The starting design was a helical minibinder of 94 residues, with its third helix lying against a Staphylococcus N-acetyltransferase.

Target: MNIKLVNTFDDRDLDSIYKTYHSVGWMNHNKDNIRSILKNSTHVVFALHNDKVIGVGRALSDGVFNAAIYDVIVRPEYQNLKIGSRIVNDLLEQIGDVSCIHLISTSGKLDFYRKLGFSKLKTGMAIYQSEKLKIEYTES

Starting design: SLNLSEMEYYARQMASRKFTPEDLEAFVELLRREWARVVEEGEDLPYDEADNFWTLVELAMQKAEKLGREDLAAQLEPIAEDLKRRVEEARRRR

Predicted complex (target, then binder):
Amino acid sequence: MNIKLVNTFDDRDLDSIYKTYHSVGWMNHNKDNIRSILKNSTHVVFALHNDKVIGVGRALSDGVFNAAIYDVIVRPEYQNLKIGSRIVNDLLEQIGDVSCIHLISTSGKLDFYRKLGFSKLKTGMAIYQSEKLKIEYTES
Amino acid sequence: SLNLSEMEYYARQMASRKFTPEDLEAFVELLRREWARVVEEGEDLPYDEADNFWTLVELAMQKAEKLGREDLAAQLEPIAEDLKRRVEEARRRR
Repeated sequence: MNIKLVNTFDDRDLDSIYKTYHSVGWMNHNKDNIRSILKNSTHVVFALHNDKVIGVGRALSDGVFNAAIYDVIVRPEYQNLKIGSRIVNDLLEQIGDVSCIHLISTSGKLDFYRKLGFSKLKTGMAIYQSEKLKIEYTES
Repeated sequence: SLNLSEMEYYARQMASRKFTPEDLEAFVELLRREWARVVEEGEDLPYDEADNFWTLVELAMQKAEKLGREDLAAQLEPIAEDLKRRVEEARRRR
């Protein structure tokens, strides 16, 4: 299976990227929002198979001190093939030497990120505008 | 069992801008040597070790391609395929 990583957002891929977000149940991500978050990201990566985007990753970095990784997604039929590991490692290489690279992991992915060099945070804080997300990802 | 400590050291260095093509060559040789030992000894790797090794091989192949060293990626490809097969078989039994 020949999977290619590219680091440029091409608007011609938007339909395929949209399908990738929706393949993992992220139904609130419409095409206009996806275009906006990708254009506002300092680093992007797309995994392609036969010109179809089947994996996504993005990051926001100040280039000096802090970066955050968002939206590491692989279509279900392409999972368990190390594509997620390749996406994250590519983002880490693009970000380069900053003081801190952080993310908020989805449930059940702590070991995945630990194997890529991440450690669990002691003092993470978030405001979630969605009550559902607040209940899912924060303590009382 | 695998010498994961040295392999993980190189893997963590691959995202660094200080990682050189010589470092990649050393890492690829380490991965190939460890795999040859596993095959020669007939070692039945535990699932976690095989899964970790597969990840390291895939990341090394990706770095090799980025540095224009398709020759190094080709040397690792058979190892990646064998590890993939072992891991997928273990998943089916779990």

Binder residues Asp51, Trp54, Thr55 and Glu58 surrounded the target's Lys82, while Asp51 and Asn52 reached target Lys115. Further along, the binder's Leu59 and Gln62 met target Arg86, and its Lys63 and Lys66 faced an acidic patch formed by target Asp90 and Glu93. Helices 1 and 4 added flanking contacts. All structures and outcomes here reflect a model's predictions, and none was measured in a lab. Each variant was compared with its parent, the best design up to that point.

E58K+L59W ranked far worse. In the parent, binder Glu58 had rested against target Lys82, and binder Leu59 against target Arg86 and Asn89. The variant could not be placed reliably, perhaps because it set a positive charge beside a lysine, crowded the leucine's site, or both.

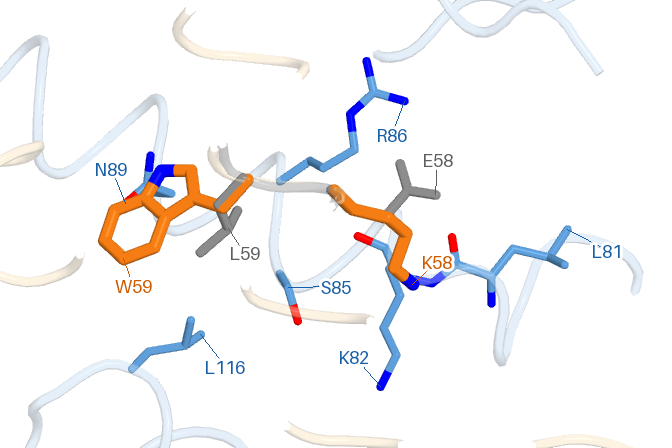
E58K+L59W is laid onto the parent's pose, with old side chains gray, new ones orange and target residues, including Lys82, Arg86 and Asn89, blue. Each close-up shows one of several predicted models, with close polar atoms joined by dashes; some don't hold up in repeat predictions, and the text doesn't count them.

Q62M+E77A+R91K was expected to hurt. Binder Met62 touched target Leu5, Arg86 and Asn89 but lacked glutamine's hydrogen bonds to Arg86. In binder helix 4, Lys91 lost arginine's hydrogen bond to the target's Asn80 backbone, while position 77 stayed off the interface. Binder Asn52 also lost its hydrogen bond to target Lys115.

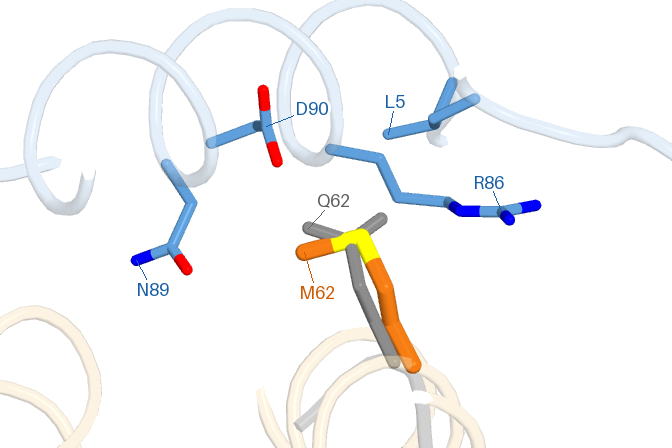
Q62M is shown with target Leu5, Arg86, Asn89 and Asp90.

Y9W+K66R left the ranking about level and was not kept. Binder Arg66 preserved the salt bridges to target Asp90 and Glu93 and added a hydrogen bond to target Asn7, while binder position 9 made no lasting contact. Either positive side chain seemed to suit the acidic patch.

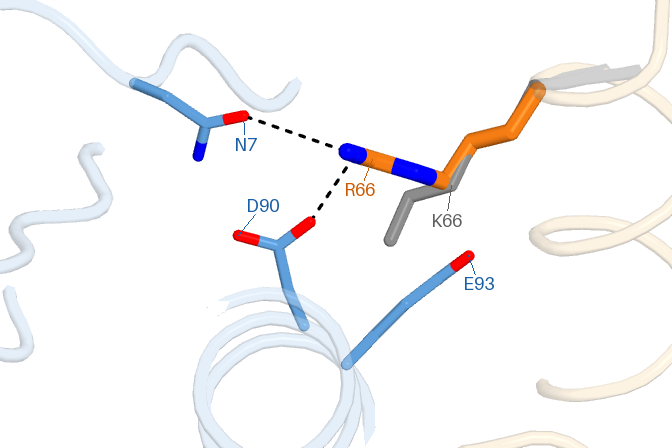
K66R appears beside target Asn7, Asp90 and Glu93.

By the model, E58K+Q62S was much less likely to bind. No dependable pose emerged. Binder Lys58 may have repelled target Lys82, and serine was probably too short to replace binder Gln62 against target Arg86.

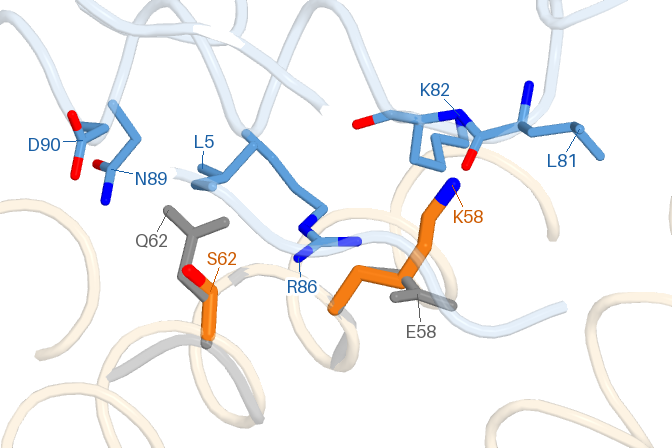
E58K+Q62S is laid onto the parent's pose near target Lys82, Arg86 and Asn89.

S16G+L59V+K84M fell far below the parent. The shorter binder Val59 kept target Asn89 but lost Arg86, suggesting looser central packing. Binder positions 16 and 84 still only grazed target Asp97 and Leu81, respectively, and binder Arg91 lost its hydrogen bond to target Asn80.

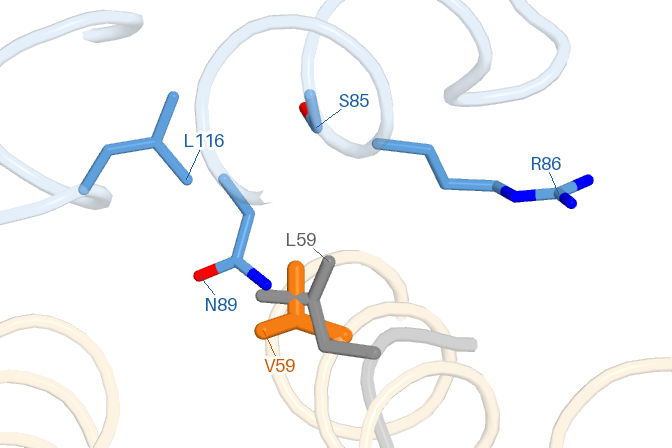
L59V is shown among target Ser85, Arg86, Asn89 and Leu116.

M14R+K66Y+V87A ranked worse. Binder Arg14 gained hydrogen bonds to target Asn89 and the Leu116 backbone, while binder position 87 remained out of contact. Binder Tyr66 still touched the acidic patch, but a hydrogen bond to target Asp90 replaced the salt bridges. That exchange, with contacts lost at target Lys82 and Arg86, may have outweighed the gains.

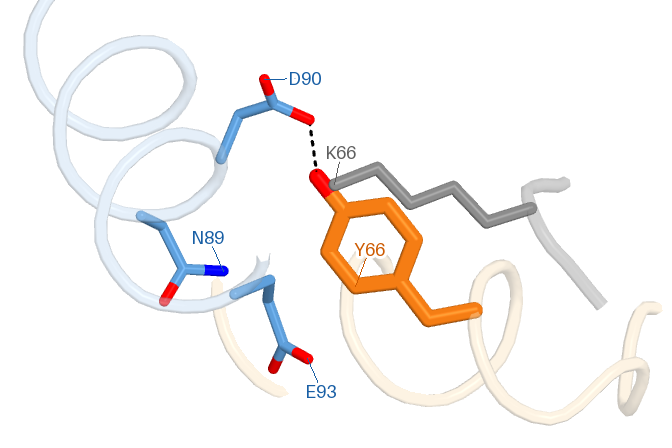
K66Y is drawn with target Asn89, Asp90 and Glu93.

The model expected T55V+R91L to hurt. Binder Val55 still lay against target Lys82 but had no hydroxyl to bond with it, and the backbone hydrogen bond between binder Asp51 and that lysine also disappeared. Binder Leu91 no longer held target Asn80. Both mutations thus removed polar links.

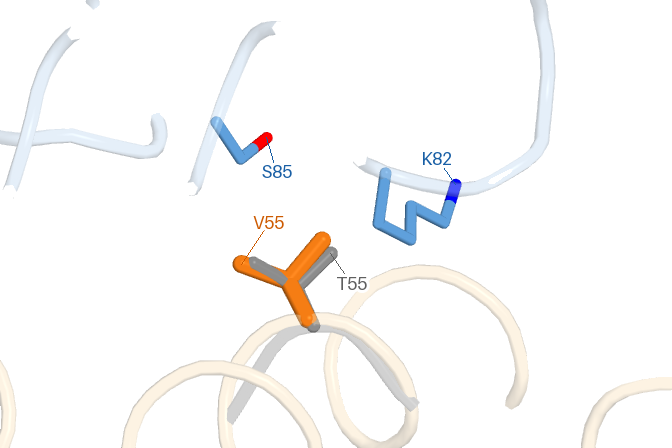
T55V appears next to target Lys82 and Ser85.

T55D+Q62Y ranked much worse. Binder Thr55 and Gln62 had hydrogen-bonded to target Lys82 and Arg86, respectively. Aspartate near a lysine might look attractive, but the variant had no reliable pose, so a poor fit of either new side chain remained only a guess.

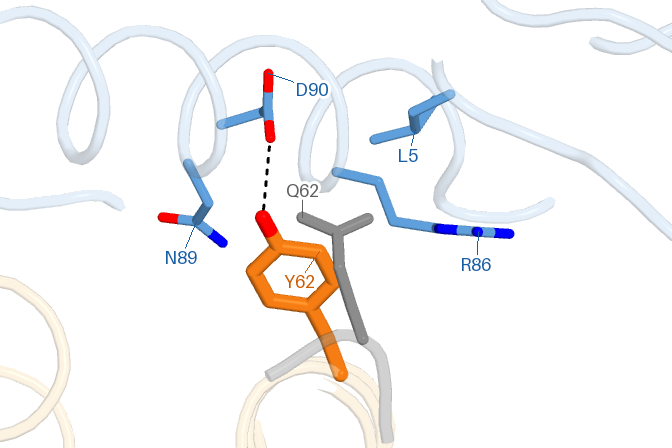
Q62Y is shown with target Leu5, Arg86, Asn89 and Asp90.

With R17Y+L59M, predicted binding became far less likely. Binder Arg17 had only brushed the target around Gly96 and Asp97, whereas binder Leu59 had sat centrally against target Arg86 and Asn89. Losing leucine's branched shape was a plausible cause, though the variant's placement was too uncertain to tell.

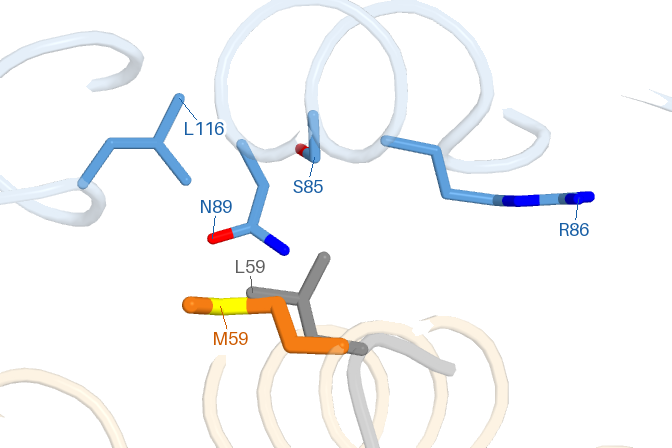
L59M is drawn among target Ser85, Arg86, Asn89 and Leu116.

S16A+E88S ranked below the parent. Binder positions 16 and 88 lost faint contacts with target Asp97 and Leu81, respectively. Binder Arg17 settled against target Glu93 and Gly96, while binder Ala15 left target Leu92. These small shifts did not clearly explain the result.

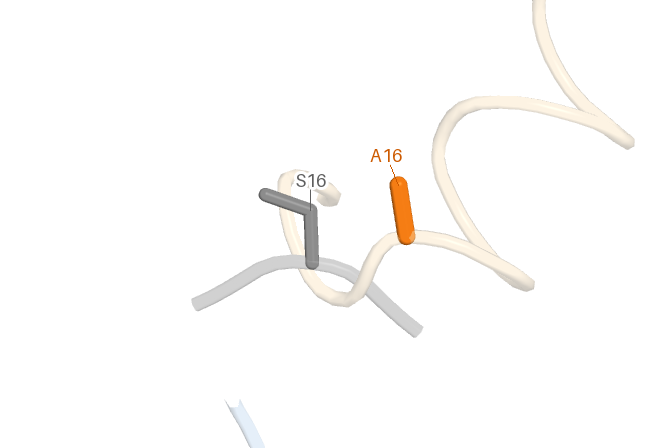
S16A is shown with the parent laid onto the new pose and no target residue near enough to draw.

D51W+K63Y+K66N was less likely to bind, by the model. It removed the salt bridges to target Lys82, Lys115, Asp90 and Glu93, and the binder took a different pose. Its Trp51 now met target Asn50 and Lys52, its Tyr63 met target Glu77, Asn80 and Leu81, and its Asn66 grazed that leucine. The charge pairs had probably helped position helix 3.

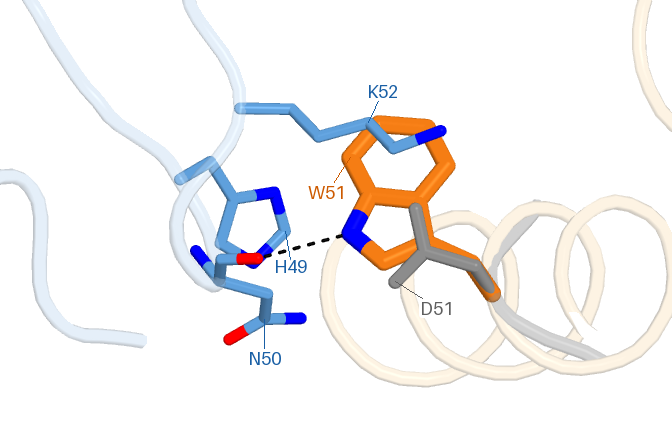
D51W appears near target His49, Asn50 and Lys52, with the parent laid onto the new pose.

Q62M+A80D+R91K was expected to hurt greatly. Binder Met62 and Lys91 again gave up hydrogen bonds to target Arg86 and Asn80. Binder Asp80 had no lasting target contact, so the interface did not explain the steeper fall than with Q62M+E77A+R91K. Aspartate may have destabilized helix 4.

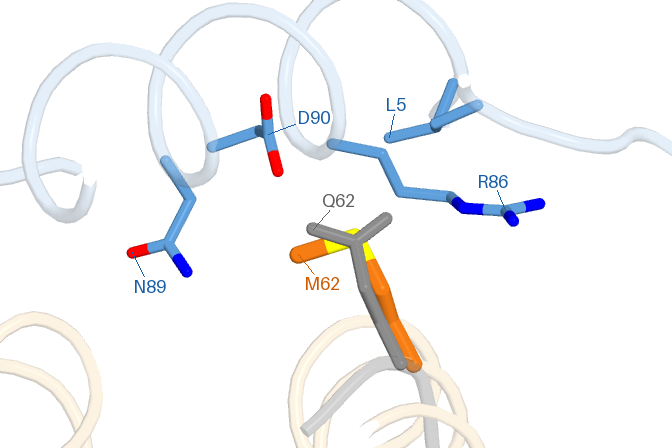
Q62M is drawn beside target Leu5, Arg86, Asn89 and Asp90.

R17H+D51L+R91N ranked far worse. The model could not settle on a pose. Binder Arg17 had been peripheral, but leucine could not reproduce binder Asp51's salt bridges to target Lys82 and Lys115, and asparagine may have lacked binder Arg91's reach to target Asn80.

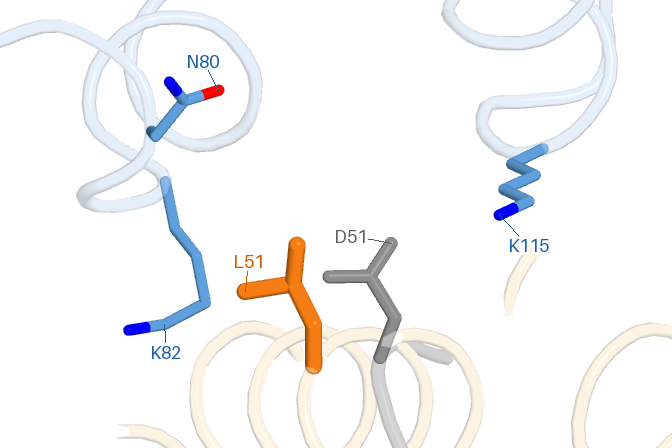
D51L is shown with target Asn80, Lys82 and Lys115.

For N52Y+K63Y, the ranking dropped sharply. Binder Tyr52 touched target Lys115 without asparagine's hydrogen bond, and binder Tyr63 exchanged a salt bridge with target Glu93 for a hydrogen bond and packing. Binder Ala15 also left target Leu92. Aromatic rings seemed poor substitutes opposite these charged residues.

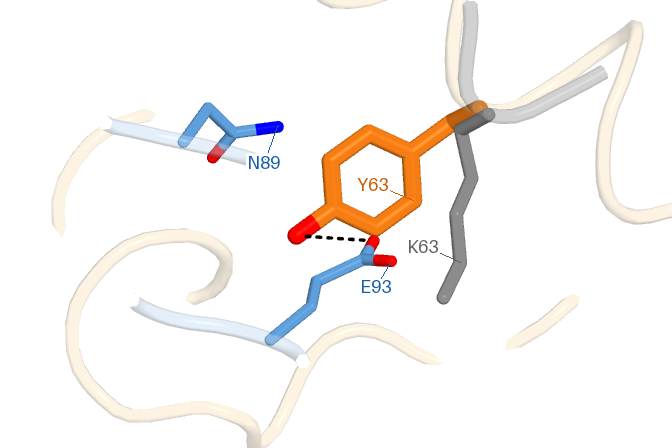
K63Y appears beside target Asn89 and Glu93.

K66Y+E88T was predicted to hurt. Binder Tyr66 again touched target Asp90 and Glu93 without balancing their charge, a likely cost, and binder Thr88 lost a faint contact with target Leu81. Target Arg86 also lost its contact with binder Leu59 and a hydrogen bond to binder Gln62, which bonded to target Asn89 instead.

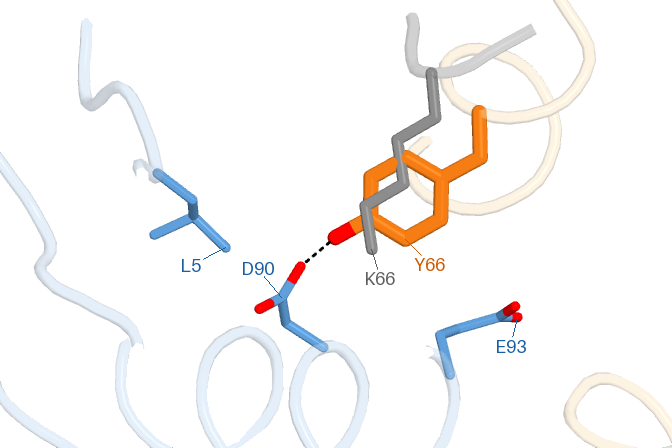
K66Y is shown near target Leu5, Asp90 and Glu93.

A11M+N52D+L56Y ranked better and became the parent. Binder Asp52 replaced a hydrogen bond to target Lys115 with salt bridges to Arg114 and Lys115, despite the target's nearby Asp111. Previously unengaged binder positions joined in: Met11 lay against target Leu116, and Tyr56 hydrogen-bonded to the backbone of target Lys115, which binder Thr55 now touched too. A fuller grip on this target helix probably explained the gain, though no single mutation could be credited.

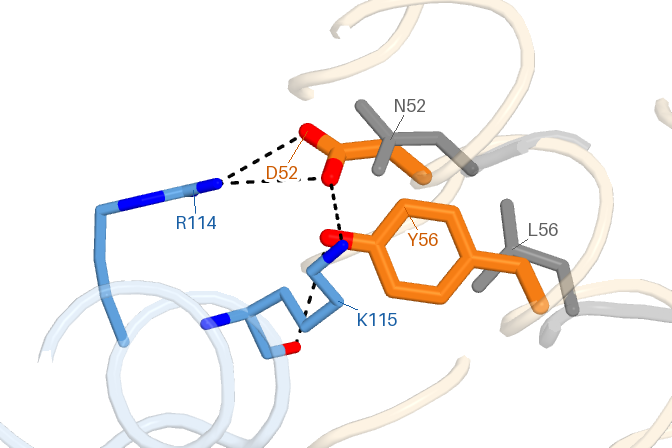
N52D+L56Y is drawn with target Arg114 and Lys115.

E8M+R17K, added to that parent, was expected to help and was kept. Binder Glu8 had only skimmed target Arg114 and Gly117, whereas Met8 rested against target Lys115. Binder Lys17 gave up the salt bridge that Arg17 made with target Asp97 in this parent. Nonpolar contact along Lys115 may have mattered more, but the mutations were not tested separately.

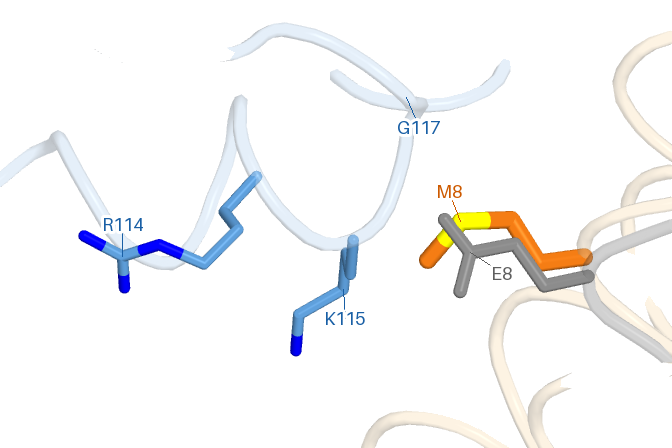
E8M is shown with target Arg114, Lys115 and Gly117.

The best design overall carried E8M+A11M+R17K+N52D+L56Y and ranked far better than the start, with a confidently predicted interface.

Final design: SLNLSEMMYYMRQMASKKFTPEDLEAFVELLRREWARVVEEGEDLPYDEADDFWTYVELAMQKAEKLGREDLAAQLEPIAEDLKRRVEEARRRR

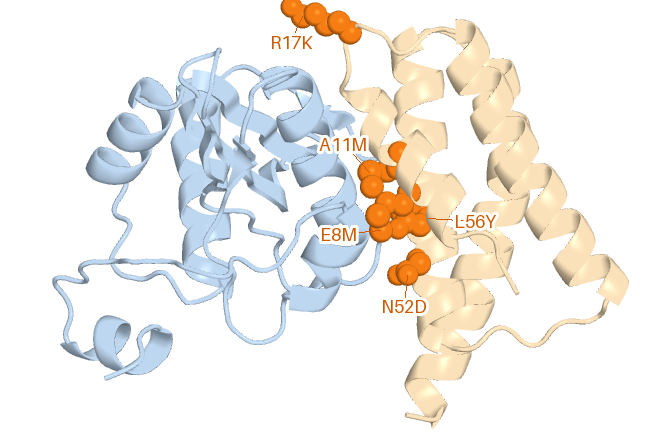
The whole final complex is shown with the target pale blue, the binder pale orange and side chains that differ from the start as orange spheres.

The predictions favored a binder whose helix 3 matched the target's charges: acidic side chains at 51 and 52 facing target Lys82 and Lys115, and lysine at 63 with lysine or arginine at 66 facing the target's Asp90 and Glu93 patch. Between these ends, they favored keeping binder Thr55 and Gln62 for hydrogen bonds and Glu58 and Leu59 for packing, alongside Trp54, which was never varied. At the edges, they favored binder Arg91 near target Asn80, and binder Met8, Met11 and Tyr56 around target Lys115 and Leu116.

Because mutations always came in groups, these preferences were inferences. On that evidence, the binder changes to avoid were lysine at 58, a differently shaped residue at 59, loss of glutamine's hydrogen bonds at 62, shorter side chains at 91, and nonpolar or aromatic replacements at 51, 52, 55, 63 and 66.